The target is an HTH merR-type domain-containing protein.

Target sequence: MPSSTWTISELAREFDVTPRTIRFYEDQGIVSPAREGRNRIFGPRDRTRLKLALRGKRLGLQLSEILTLIDMYDGPGDTEVQLRQYLSVLQQHRATLEQQRRDIEDTLQEISLQERQCRELLAQKP

Starting minibinder: SKEEEKKIAREFNQAFFLLLQYGRALRKKGKSEGEVMEIVRPYLKRARELRKDPKKNVEKLKKVIAILEKKIKELQ

Every structure and outcome here comes from computer prediction, and none from a laboratory measurement.

The first variant makes three swaps in the binder, F16Y/Y43F/R51Y. On helix 1, F16 lies against target T68, D71 and M72. On helix 2, Y43 has no consistent partner, while R51 touches target G75 and hydrogen-bonds to the D71 backbone. In silico, the trio should raise affinity, and it becomes the current lead. Y16 keeps the same neighbours, Y51 rests on target G75 and P76, and binder F12 and N13 gain contacts. An aromatic ring may suit this glycine-proline loop, but no swap can be credited alone.

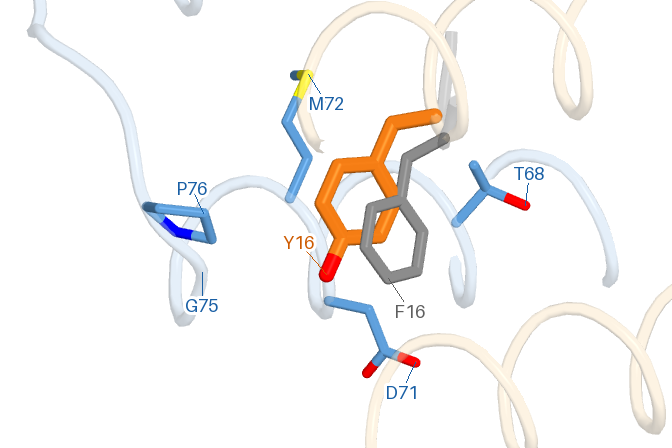
F16Y beside target T68, D71 and M72, with the old side chain gray, the new one orange and target residues blue. Dashes in these pictures mark polar contacts in a single prediction; the discussion ignores those that don't recur across predictions.

M37Y changes a helix 2 methionine that sits against target L63, S64 and L67. The predicted outcome is a loss of affinity. The tyrosine hydrogen-bonds to target Q28, but binder R41 loses its own bond to that residue, and binder E33 lets go of target L63. The rigid ring probably displaces useful neighbouring contacts.

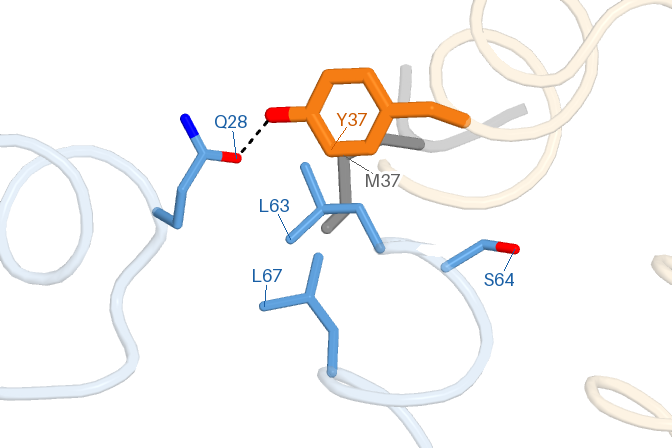
M37Y with target Q28, L63, S64 and L67.

M37I puts isoleucine in place of the same methionine, next to target L63, S64 and L67. Modelled affinity is reduced. Isoleucine touches the same residues, so the contacts do not explain the loss; its branch near the backbone may fit less comfortably.

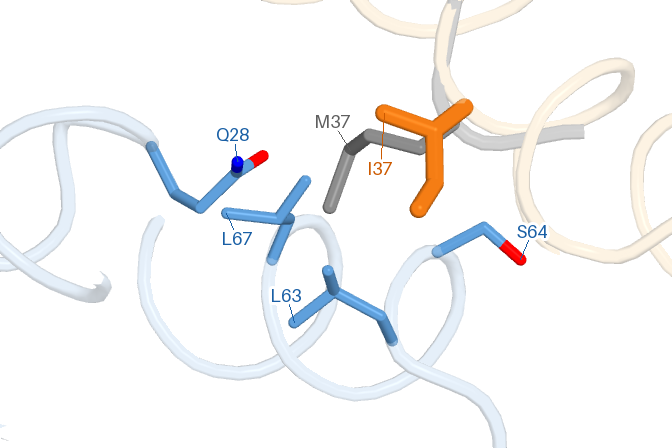
M37I with target Q28, L63, S64 and L67.

N13T/L44I/Y51L spans both helices. Binder N13 touches target V81 and has a backbone hydrogen bond with Q85; L44 meets target L67, T68 and D71; Y51 covers target G75 and P76. The computed verdict is neutral, so the current lead stays. The new residues keep only target V81, L67 and P76, respectively. The lost contacts may be dispensable, or offset by binder R48 settling against target D71.

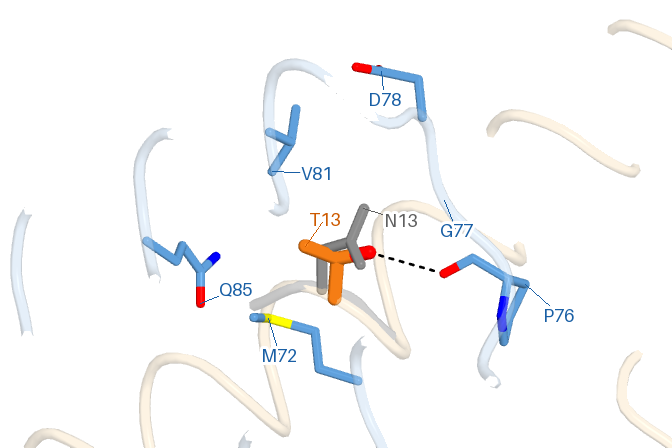
N13T near target V81, Q85 and loop residues P76 to D78.

N13W/E33T/M37D replaces the asparagine beside target V81 and Q85, along with helix 2's E33 and M37, which together cover target Q62 to S64 and L67. In silico, this should lower affinity sharply. The binder can no longer be placed reliably, so its new contacts are unknown. A charge beside the target's leucines and an oversized ring at position 13 are both plausible causes.

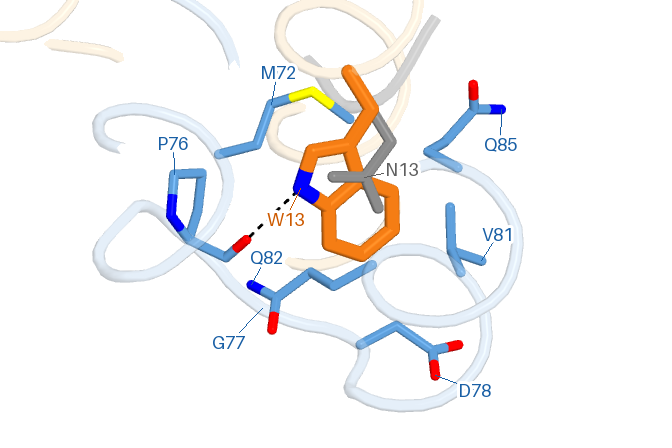
N13W near target M72, D78, V81 and Q85.

In F17Q/R27Y/V40T, helix 1 gives up F17, which leans on target Q85, and R27, which grazes target Q62. Helix 2 gives up V40, beside target S64. The prediction is a loss of affinity. Q17 still meets target Q85 and Y27 rests on Q62, but T40 hardly reaches S64, and binder N13 loses its backbone hydrogen bond. Making two hydrophobic positions polar may be the cost.

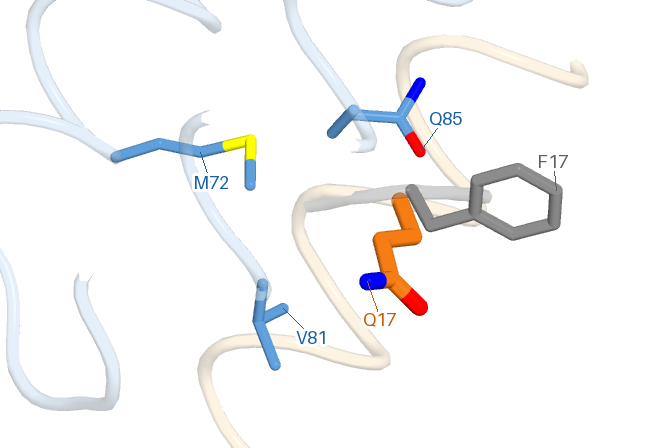
F17Q with target M72, V81 and Q85.

R24V/R27E/Y51R removes helix 1's R24, which forms a salt bridge with target E65 and touches Q92. It also reverses the charge near target Q62 and replaces the tyrosine on target G75 and P76. Expected affinity is greatly reduced, and no dependable bound arrangement emerges. Trading two arginines for valine and glutamate near the target's acidic E65 is a likely cause, though the swaps are not separated.

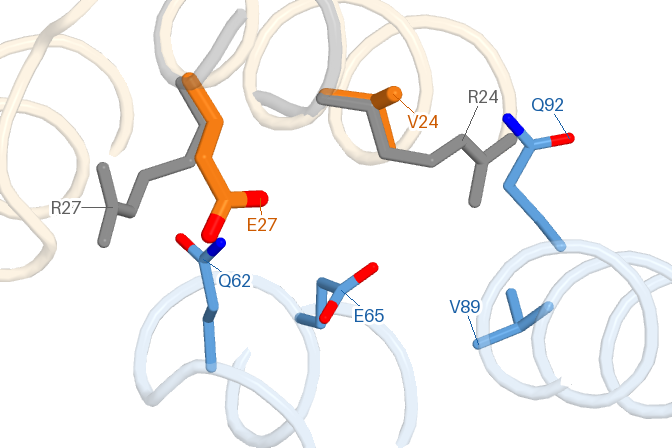
R24V/R27E laid onto the earlier design's pose, with target Q62, E65, V89 and Q92.

N13L alone exchanges the asparagine at target V81 and Q85 for a hydrophobic residue of similar shape. The modelled verdict is a loss. Yet leucine keeps those contacts and adds target M72 and P76, while binder R10 gains a salt bridge with target D78. The contacts leave this result unexplained: touching more of the target does not guarantee a better prediction.

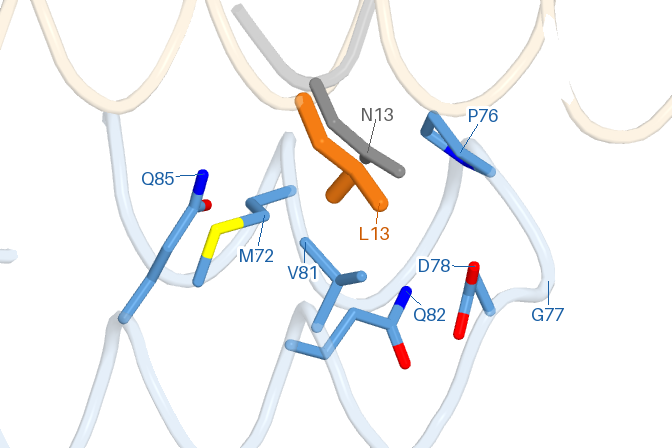
N13L among target M72, P76, V81 and Q85.

Y51M replaces the ring lying on target G75 and P76. In silico, it should leave affinity about the same, and it is not kept. Methionine covers both loop residues too, suggesting that nonpolar contact here need not be aromatic.

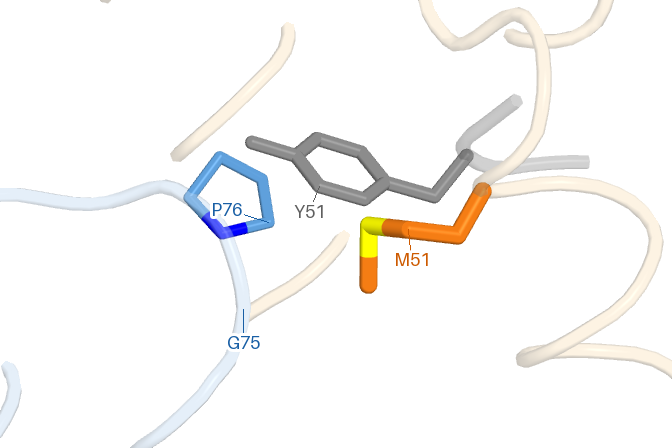
Y51M beside target G75 and P76.

F17H/R48P/Y51W alters the rings on target Q85 and the G75–P76 loop, plus helix 2's R48, which pairs with target D71 while sitting near the target's like-charged R49. The predicted outcome is weaker binding. H17 only brushes target Q85, W51 keeps just P76, and P48 has no lasting contact. Proline removes the salt bridge and may distort the helix, though the other swaps could contribute.

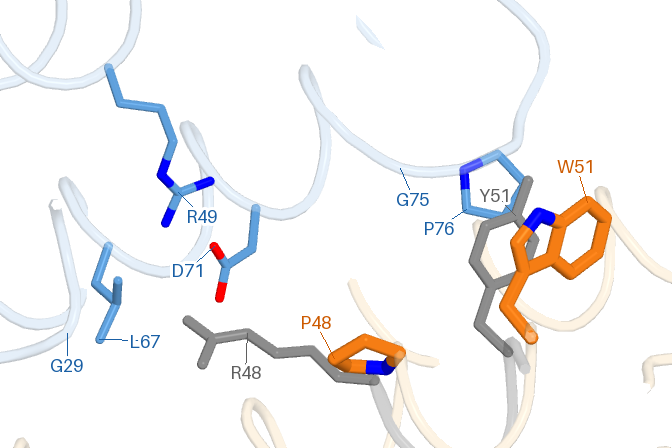
R48P/Y51W with target R49, D71, G75 and P76.

E11L changes a helix 1 glutamate that makes no regular contact with the target. Predicted affinity is improved, and this variant becomes the current lead. Leucine makes no regular contact either, but binder A9 now meets target G77, and binder R10 packs against target D78 and forms a salt bridge with it. The effect appears indirect: leucine may steady the helix, or removing the negative charge may free R10 to face the target.

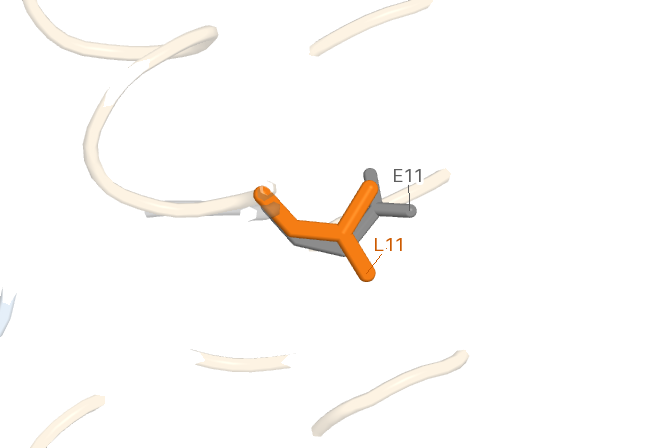
E11L, with no target residue close enough to be drawn.

N13H/Y16L/R24G lies wholly on helix 1. In the current lead, N13 touches target G77, D78 and V81, with backbone hydrogen bonds involving D78 and Q85. Y16 rests on target D71 and M72, and R24 bonds to target E65 and Q92. The computed verdict is a loss. H13 bonds to the backbone of target P76 and L16 retains its packing, but G24 touches nothing and binder R10 releases target D78. Losing both salt bridges probably contributes.

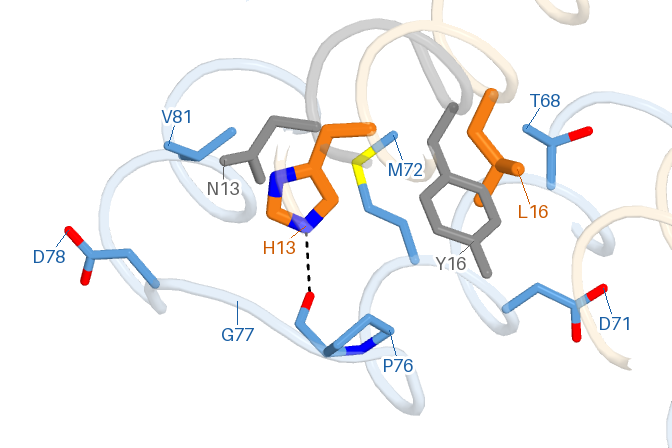
N13H/Y16L with target D71, M72, P76, G77 and V81.

L20I/R27N/R48T changes the helix 1 leucine nestled among target E65, T68, L69 and V89, and the arginines bonded to target Q62 and D71. In silico, it should lower affinity substantially. I20 keeps the same neighbours, but N27 and T48 scarcely reach their partners, and binder R10 loses target D78. The shorter polar side chains seem unable to span the gaps that arginine bridges, although a poor isoleucine fit remains possible.

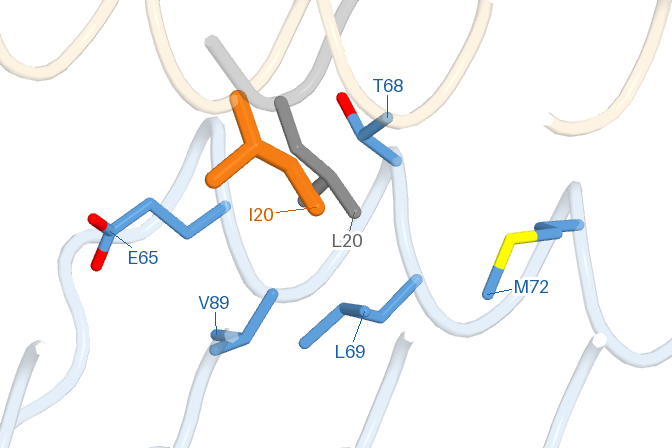
L20I among target E65, T68, L69 and V89.

R10P/F12W/Y16M returns to helix 1, where R10 engages target D78 and V81, F12 touches target P76, and Y16 meets target D71 and M72. The predicted outcome is a large loss of affinity. W12 spreads over more of the target and M16 meets target T68 and M72, but P10 has no partner, and binder A9 and N13 lose loop contacts. Proline may disrupt the helix as well as deleting a salt bridge.

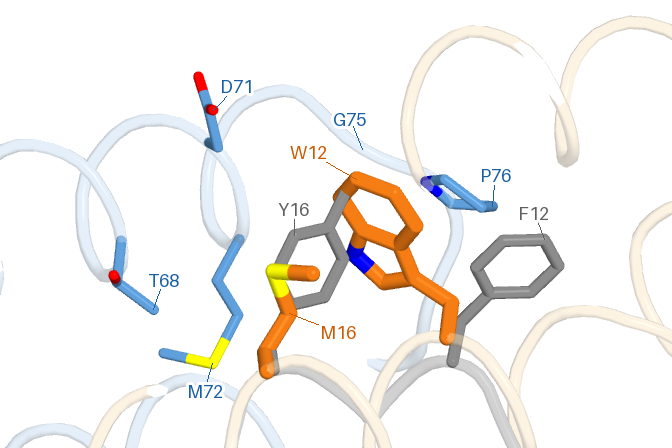
F12W/Y16M with target T68, D71, M72, G75 and P76.

M37A trims the methionine lying on target L63, S64 and L67. Modelled affinity is essentially unchanged, so the current lead stands. Alanine retains only target L63, while binder V36 picks up S64. Given the tyrosine and isoleucine results, position 37 seems to tolerate empty space better than an awkward shape.

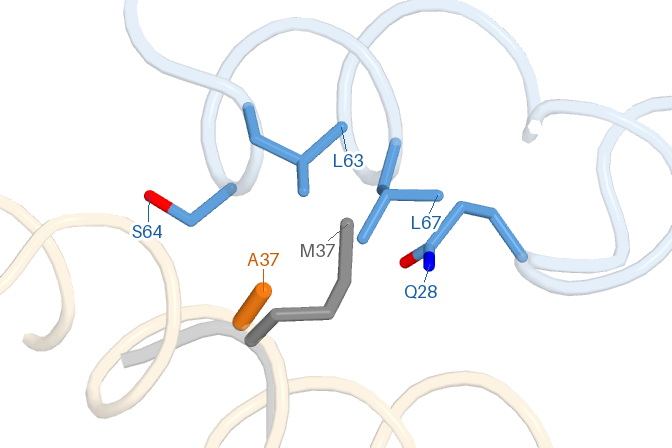
M37A with target Q28, L63, S64 and L67.

V36Y enlarges a helix 2 valine that only skims target S64. The predicted verdict is a large loss. Tyrosine packs against S64, and binder L19 gains target T68, so the contacts offer no explanation. Perhaps there is too little room for the ring.

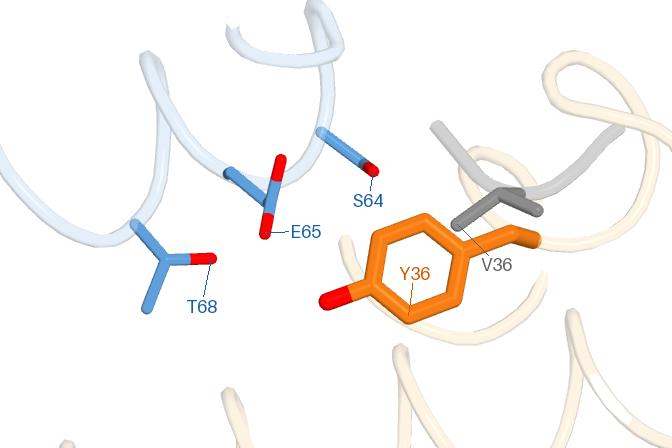
V36Y beside target S64, E65 and T68.

The best design overall carries E11L/F16Y/Y43F/R51Y. It has a confidently modelled interface and is predicted to bind far better than the starting minibinder.

Final sequence: SKEEEKKIARLFNQAYFLLLQYGRALRKKGKSEGEVMEIVRPFLKRARELYKDPKKNVEKLKKVIAILEKKIKELQ

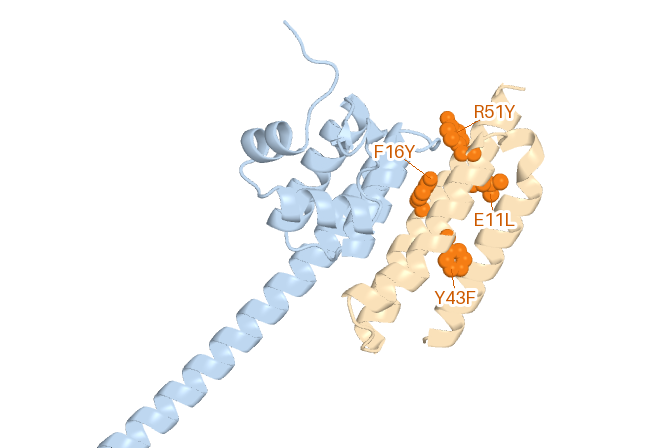
The final complex, with the target pale blue, the binder pale orange and side chains that differ from the start as orange spheres.

Against this target, the predictions favor two helices that present a hydrophobic face bordered by long, charged side chains. Binder Y16, F17, L20 and L44 supply the packing on the target's helices. Binder R10, R24 and R48 form salt bridges with target D78, E65 and D71, while R27, E33 and R41 hydrogen-bond to target Q62, the L63 backbone and Q28. Every variant that removes a salt-bridging arginine fares worse, though always alongside other swaps.

At the target's G75–D78 loop, the favored arrangement has F12 against the proline, a small polar residue at binder position 13, and tyrosine, methionine or probably leucine at 51. Leucine is preferred to glutamate at 11, despite lying outside the contact surface, and position 37 accepts methionine or alanine.

The single swaps argue against leucine at 13, tyrosine at 36, and tyrosine or isoleucine at 37. Less directly, the combined swaps argue against proline within the helices and polar replacements for F17.